The antibody covered a largely helical surface of a ribosomal protein eL8/eL30/eS12/Gadd45 domain-containing protein from a Clostridia bacterium. At its centre lay a leucine-rich stretch running from a helix into a loop, bordered by lysines, arginines and the N-terminal helix.

Target sequence: MIKQLWSNYENNLLKSPLKKIEALIGFATKAGKVVSGDQAVKAKLRHGTVRLLILAEDASQEITEYYCFKGLELGIPVIVSGTKLELGLAAGKSQRAVIGIMDKGFASSILKQVRENVVMD

Starting antibody Fv: VH: QVQLVQSGAEVKKPGASVKVSCKASGYTFTNYDISWVRQAPGQGLEWMGWIDPSSGLTSYNQKLQGRVTMTTDTSTSTAYMELRSLRSDDTAVYYCARGSDDTLIALGYWGQGTLVTVSS VL: DIVMTQSPDSLAVSLGERATINCKSSQSFLSSNNKPIDVTWYQQKPGQPPKLLIYWTDMRASGVPDRFSGSGSGTDFTLTISSLQAEDVAVYYCQSYGNGTITFGQGTKLEIK

Modelled complex:
Amino acid sequence: MIKQLWSNYENNLLKSPLKKIEALIGFATKAGKVVSGDQAVKAKLRHGTVRLLILAEDASQEITEYYCFKGLELGIPVIVSGTKLELGLAAGKSQRAVIGIMDKGFASSILKQVRENVVMD
Amino acid sequence: QVQLVQSGAEVKKPGASVKVSCKASGYTFTNYDISWVRQAPGQGLEWMGWIDPSSGLTSYNQKLQGRVTMTTDTSTSTAYMELRSLRSDDTAVYYCARGSDDTLIALGYWGQGTLVTVSS
Amino acid sequence: DIVMTQSPDSLAVSLGERATINCKSSQSFLSSNNKPIDVTWYQQKPGQPPKLLIYWTDMRASGVPDRFSGSGSGTDFTLTISSLQAEDVAVYYCQSYGNGTITFGQGTKLEIK
Repeated sequence: MIKQLWSNYENNLLKSPLKKIEALIGFATKAGKVVSGDQAVKAKLRHGTVRLLILAEDASQEITEYYCFKGLELGIPVIVSGTKLELGLAAGKSQRAVIGIMDKGFASSILKQVRENVVMD
Repeated sequence: QVQLVQSGAEVKKPGASVKVSCKASGYTFTNYDISWVRQAPGQGLEWMGWIDPSSGLTSYNQKLQGRVTMTTDTSTSTAYMELRSLRSDDTAVYYCARGSDDTLIALGYWGQGTLVTVSS
Repeated sequence: DIVMTQSPDSLAVSLGERATINCKSSQSFLSSNNKPIDVTWYQQKPGQPPKLLIYWTDMRASGVPDRFSGSGSGTDFTLTISSLQAEDVAVYYCQSYGNGTITFGQGTKLEIK
């Protein structure tokens, strides 16, 4: 029962095409406000500076389950955008299953881009 | 443009149940959790729980002793809160609320409230 | 569970003066990841639902006048109204989140002196 609800939650994460947010990710990266990669993101979660988690669409089940749970536990939004290769390139790195946005302004701007309160796309 | 419209006031006897509806419009219903918050007369706000319409995942205030059930009907964009085994101290205004566009946790949009009166 | 305690329970402030409302959390971090507590502030006028003022401790919601500001860290948080207006008479609530649950402070009633 509970495991099935978690599986449904993971499968219904908000998805966005990377093109929609890649410029904001780029600006955040240039400002030093992006952390990328599983180990580095976990370390920043311990510091409480992560405001938004972005998962690659082809991240492993283990990675996806972990960050969905952490997002819910800590009240951190989790979205899906791009492949590991695309997400890594947007953050100026090689392949990355996950990145964290560490700035409230960038996180808020990215979320507004992906959320439908802006009607028509 | 976002609107949450709740069902009308109800009068109930102790031991009965109540089911309050919250019809959402102006946004994609499944993209946001719905929280329920109640307020007894002259008292503060008490969070009751939230539901994710996309998955059915819920989180309830444990102080309600498993007496609350939250559901949604995505075909009508409507959330429901059922409180069972009513007691006189369940008399309150019941609100539904949706998260802000900027964050999931902050409740940016609220229904008008539904007064539920429980008296013998 | 996080307990949110507001102070004072009520206050009266003259028009144009500064009002300060405090909120204290029972812990400074969420459980296993040491994420610092963030606070949300709401305004509620009689007969109305609450209105969101501040999220993530210091971010003003859309349409909220800039006389409202939030601050704080650790366990201590404040809502400040820099120049009180007549329409600011209300009850103010702080809120936190952790482990899938929302917790409100008991509220602070603000009146004109």

Numbering is sequential along each chain. Antibody residues are marked heavy or light, and unmarked residues belong to the target. Initially, light CDR-L3 lay against L72 to G75, heavy CDR-H2 met N8 and Y9, and antibody aspartates paired with R51, K104 and K112.

All structures and changes in binding described here were computed, not measured. Each trial was made on the incumbent, the best design so far, and compared with it.

## Trial 1

Heavy T28N/S55V/I105T was predicted to be deleterious. Heavy position 28 had no steady contact with either side chain, heavy V55 packed on N8 and Y9 as serine had, and heavy T105 sat closer against G75. Elsewhere, heavy D102 lost its salt bridge with K112, which may have contributed. The starting design remained the incumbent.

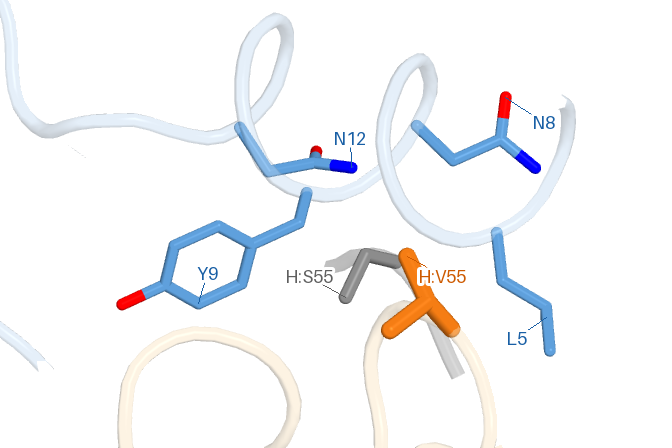
Heavy S55V beside target N8, Y9 and N12, with the old side chain gray, the new one orange and target residues blue. Each close-up shows one of several predicted models, with close polar atoms joined by dashes; the text follows the consensus of the predictions, so the two can differ.

## Trial 2

With heavy D101E and light K35Q/G100Q, the modelled interface improved. Light K35 had packed on G48, L74 and I76, but its positive charge lay near R51. Glutamine kept the L74 contact and presumably relieved that repulsion. Heavy E101 packed on R115 and hydrogen-bonded to it through its own backbone, where aspartate had only grazed it. Light Q100 supplied a side chain to rest on L72. All three were carried forward, although the K112 salt bridge was lost here too.

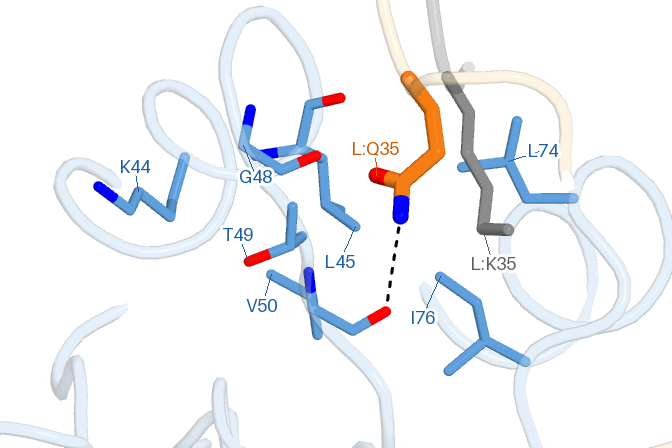
Light K35Q near target G48, L74 and I76.

## Trial 3

Heavy G56W with light S32K/G98R gave a predicted gain. Light R98 packed on L74, probably using the hydrocarbon stem of arginine, whereas glycine had merely brushed E73. Heavy W56 remained marginal to L5, and light K32 only approached R46 and H47. Light Q35 also gained a backbone hydrogen bond with L45. This design became the incumbent.

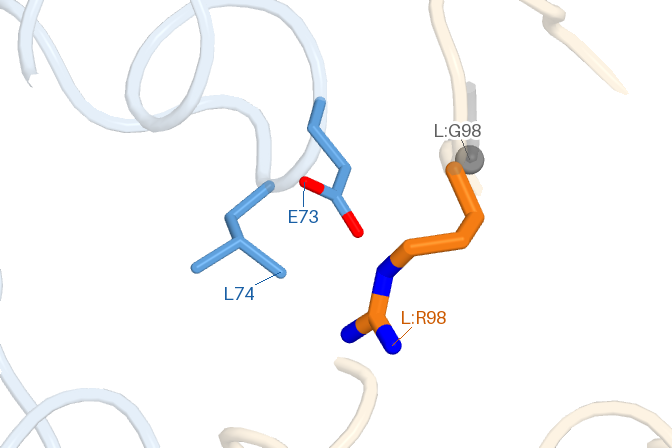
Light G98R beside target E73 and L74.

## Trial 4

Heavy D102M with light N33F/N99S made the antibody far less likely to bind, by the model. No reliable pose emerged, so new contacts could not explain the result. In the incumbent, heavy D102 hydrogen-bonded to S108, light N99 made a backbone hydrogen bond with E73, and light N33 skimmed R46. Methionine would be a poor substitute for a polar hydrogen-bond partner, but its share of the loss was unknown. The set was discarded.

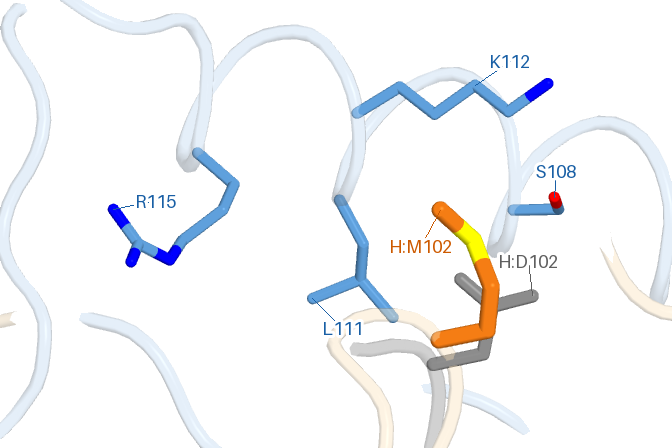
Heavy D102M with target S108, L111, K112 and R115.

## Trial 5

Heavy Y27S/Y32W with light Q35I was predicted to destabilize the complex. Light Q35 had hydrogen-bonded to the backbones of L45 and V50. Isoleucine, which has no side-chain amide, packed on R46 and L74 instead, suggesting that a neutral polar residue suited this site better. Heavy W32 packed on R115 as tyrosine had, and heavy position 27 stayed out of steady contact. The incumbent stood.

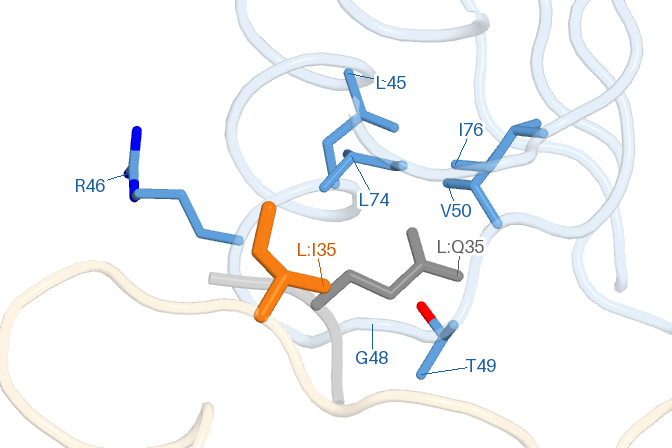
Light Q35I among target L45, R46, V50 and L74.

## Trial 6

A large predicted gain followed heavy D52L/W56G/I105Y. Heavy L52 packed on Y9 as aspartate had, plausibly sparing the cost of burying a charge against an aromatic ring. Heavy Y105 took over the G75 contact, where the lack of a target side chain may leave room for a flat ring. Restoring heavy G56 sacrificed only a glancing contact with L5. Meanwhile, heavy N31 gained packing on L14 and R115 and a hydrogen bond to the R115 backbone. All three replacements were retained.

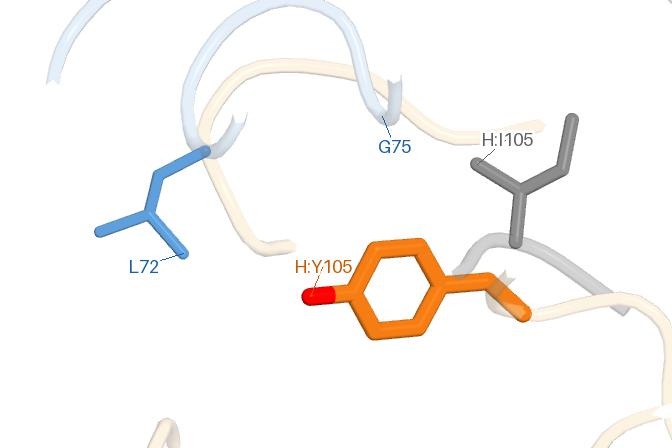
Heavy I105Y near target L72 and G75.

## Trial 7

The modelled interface deteriorated with heavy S54H/E101D and light D58N. Heavy D101, one methylene shorter than glutamate, kept its backbone hydrogen bond to R115 but no longer packed on K112. Light N58 reduced the salt bridge with K104 to a hydrogen bond. Heavy H54 packed more closely on N12 than serine had, apparently without compensating for the lost reach and charge. None was kept.

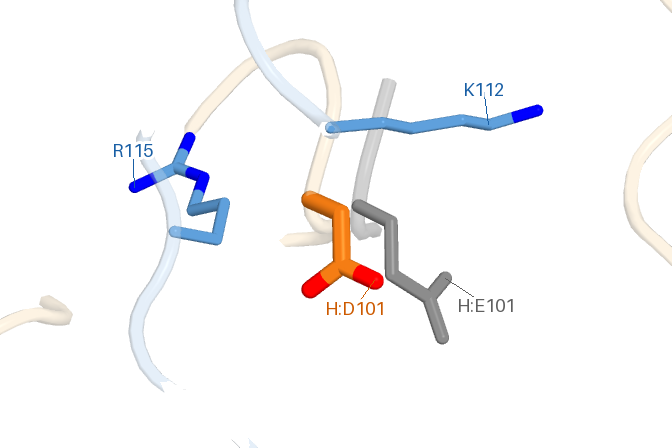
Heavy E101D beside target K112 and R115.

## Trial 8

Heavy L57K/Y105E with light P36R was predicted to be strongly deleterious. Heavy L57 had packed on W6, Y9 and L72, and lysine retained only L72. Heavy E105 scarcely reached G75, while light R36 gave up proline's packing on H47 and G48. Each replacement put a charge where an uncharged side chain had packed, a likely reason for the loss. Heavy N31 also parted from R115. The incumbent was unchanged.

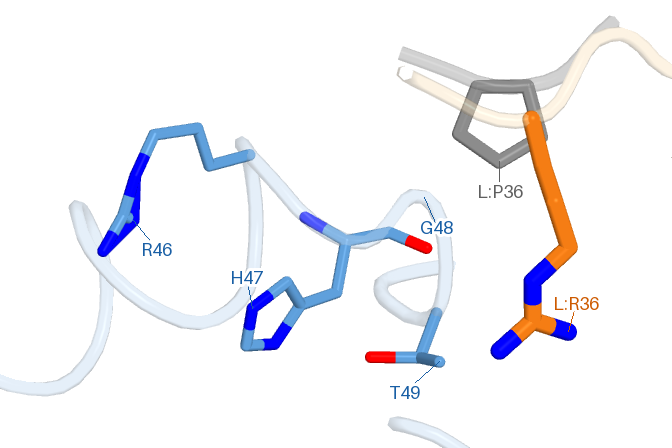
Light P36R near target R46, H47 and G48.

## Trial 9

Heavy L104D with light R98G/Q100G produced a large predicted loss. Heavy L104 had packed on P77, but aspartate, poorly suited to that nonpolar ring, made no steady contact. Light G100 surrendered glutamine's packing on L72, and heavy W50 lost its contact there too. Light position 98 only brushed E73 before and after. Thinner coverage of L72 and P77 probably mattered, and the variant was dropped.

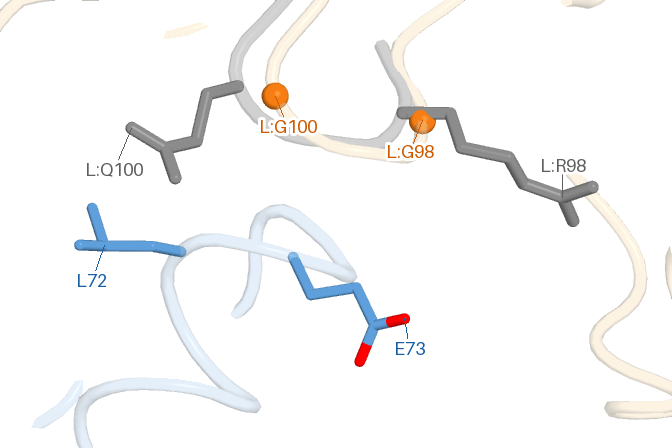
Light Q100G and R98G beside target L72 and E73.

## Trial 10

By the model, heavy L52I with light N34Q/P36S was less likely to bind. Heavy I52 kept Y9 and added L72, and light Q34 formed a backbone hydrogen bond with R46. However, light S36 lost proline's contacts with H47 and G48, and heavy N31 lost packing on L14 and R115. Those losses seemingly outweighed the additions, so the incumbent remained.

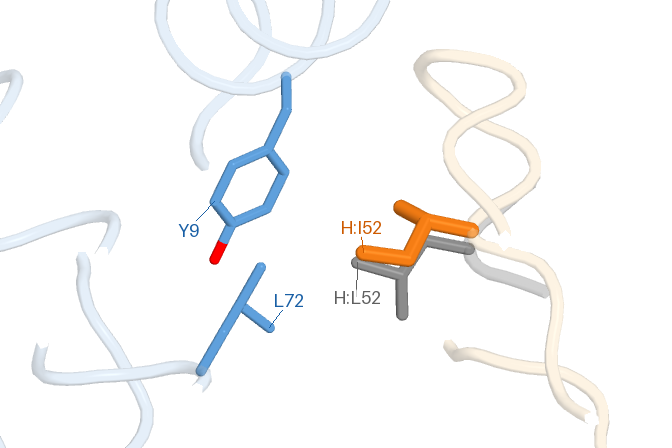
Heavy L52I beside target Y9 and L72.

## Trial 11

Heavy N31K with light D58Y/Y97H was predicted to destabilize the complex greatly. The pose shifted. Heavy K31 kept L14 but lost asparagine's hydrogen bonds and packing with R115, whose charge may have repelled it. Light Y58 exchanged the K104 salt bridge for a hydrogen bond to R51. Light Y97 had spanned L72, L74 and G75 and hydrogen-bonded to the L72 backbone, whereas the smaller histidine held only L74. These replacements were rejected.

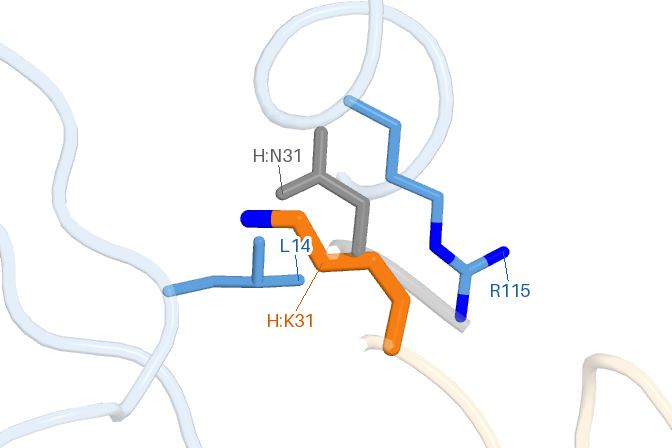
Heavy N31K near target L14 and R115.

## Trial 12

Heavy N31L/D33I/T103S led to a predicted loss. Again the pose moved. Heavy L31, like lysine, packed on L14 without engaging R115, suggesting that the asparagine amide mattered more than simply avoiding a positive charge. Heavy S103 lacked the backbone hydrogen bond that threonine had made to R115. Heavy position 33 traded a marginal contact with R115 for one with L72. The incumbent held.

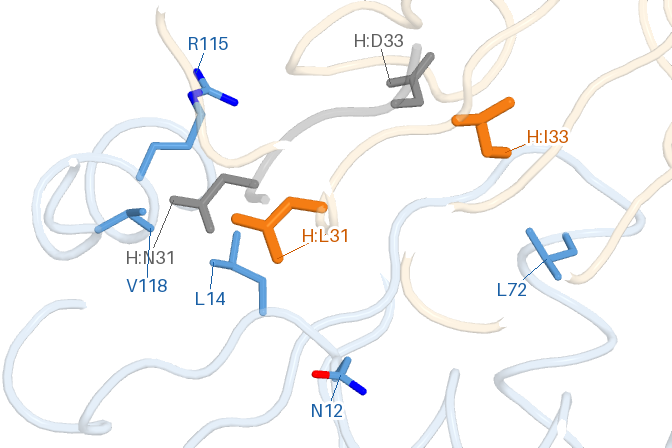
Heavy N31L and D33I with target L14, L72 and R115.

## Trial 13

Heavy S55N/D102E with light N34T was predicted to be deleterious. Heavy E102 still packed on S108 but lost the salt bridge that aspartate made with K112 in this incumbent, so matching charge was apparently insufficient. Heavy N55 hydrogen-bonded to the N8 backbone but left Y9, and light T34 gained a backbone hydrogen bond with R46. Heavy N31 again lost R115. Nothing was carried forward.

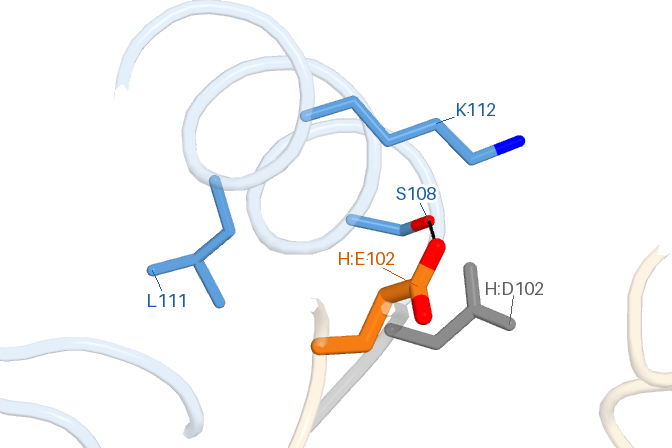
Heavy D102E beside target S108 and K112.

## Trial 14

With heavy Y32W/Y105R and light Y55D, the modelled interface deteriorated sharply. Heavy W32 and heavy R105 preserved packing on R115 and G75, respectively, and light D55, in the framework, lost only a faint contact with S108. These local changes did little to explain so large an effect, although heavy N31 lost its hold on R115. The incumbent was retained.

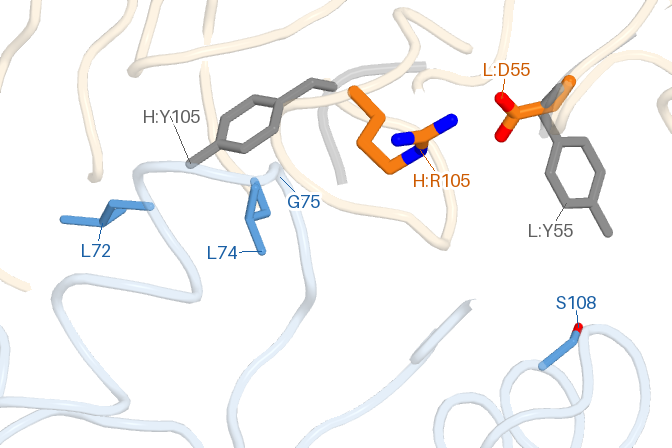
Heavy Y105R and light Y55D with target L72, G75 and S108.

## Trial 15

Heavy N31G/S55E with light Y55V brought a large predicted loss. Heavy G31, lacking a side chain, only skimmed L14 and R115. Heavy E55 made no steady contact where serine had packed on N8 and Y9, perhaps because that site favored a small neutral residue. Light V55 lost tyrosine's slight contact with S108. The variant was set aside.

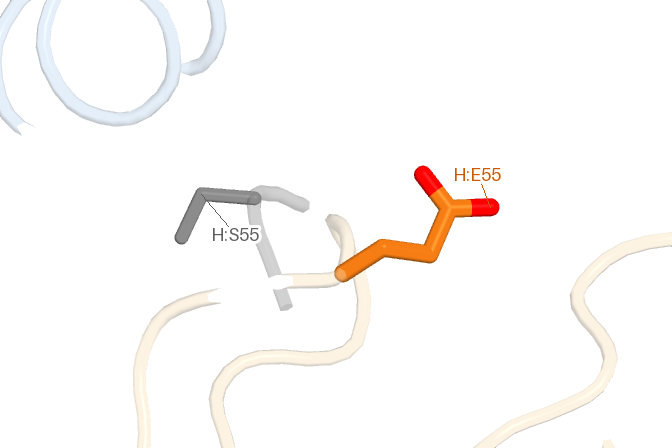
Heavy S55E, with the old binder laid onto the new pose and no target residue close enough to be drawn.

## The resulting design

The best design came from trial 6 and carried heavy D52L/D101E/I105Y and light S32K/K35Q/G98R/G100Q. It had a confidently modelled interface and was predicted to be far more likely to bind than the start.

Final sequence: VH: QVQLVQSGAEVKKPGASVKVSCKASGYTFTNYDISWVRQAPGQGLEWMGWILPSSGLTSYNQKLQGRVTMTTDTSTSTAYMELRSLRSDDTAVYYCARGSEDTLYALGYWGQGTLVTVSS VL: DIVMTQSPDSLAVSLGERATINCKSSQSFLSKNNQPIDVTWYQQKPGQPPKLLIYWTDMRASGVPDRFSGSGSGTDFTLTISSLQAEDVAVYYCQSYRNQTITFGQGTKLEIK

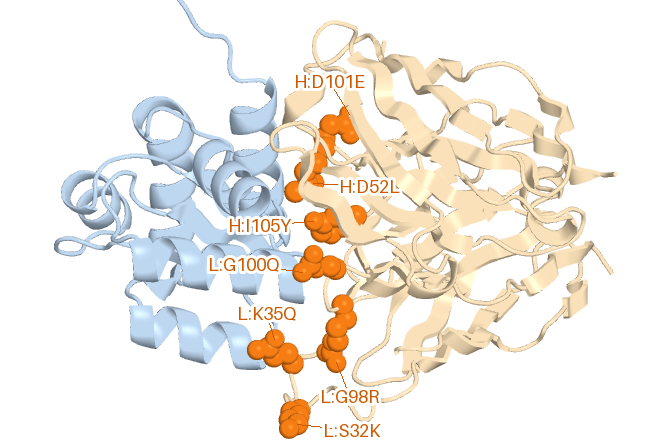
The whole final complex, with the target pale blue, the antibody pale orange and side chains that differ from the start as orange spheres.

Because replacements came in groups, individual preferences remained inferences. At the centre, the predictions favored broad, uncharged packing from L72 to P77, supplied by light Y97 and Q100 and heavy W50, L104 and Y105. Leucines at heavy 52 and 57, with a small serine at heavy 55, suited the patch around Y9. The neighbourhood of L45 to G48 favored glutamine at light 35 and proline at light 36.

Along the basic rim, the predictions favored aspartates at light 38, light 58 and heavy 102, opposite R51, K104 and K112, with the longer glutamate at heavy 101. R115 was held by heavy N31, heavy Y32 and the CDR-H3 backbone, and the loss of its contact with asparagine recurred among poorer designs. The predictions argued against adding charges at nonpolar packing sites, placing a lysine near R51, or giving up the acidic partners of K104 and K112.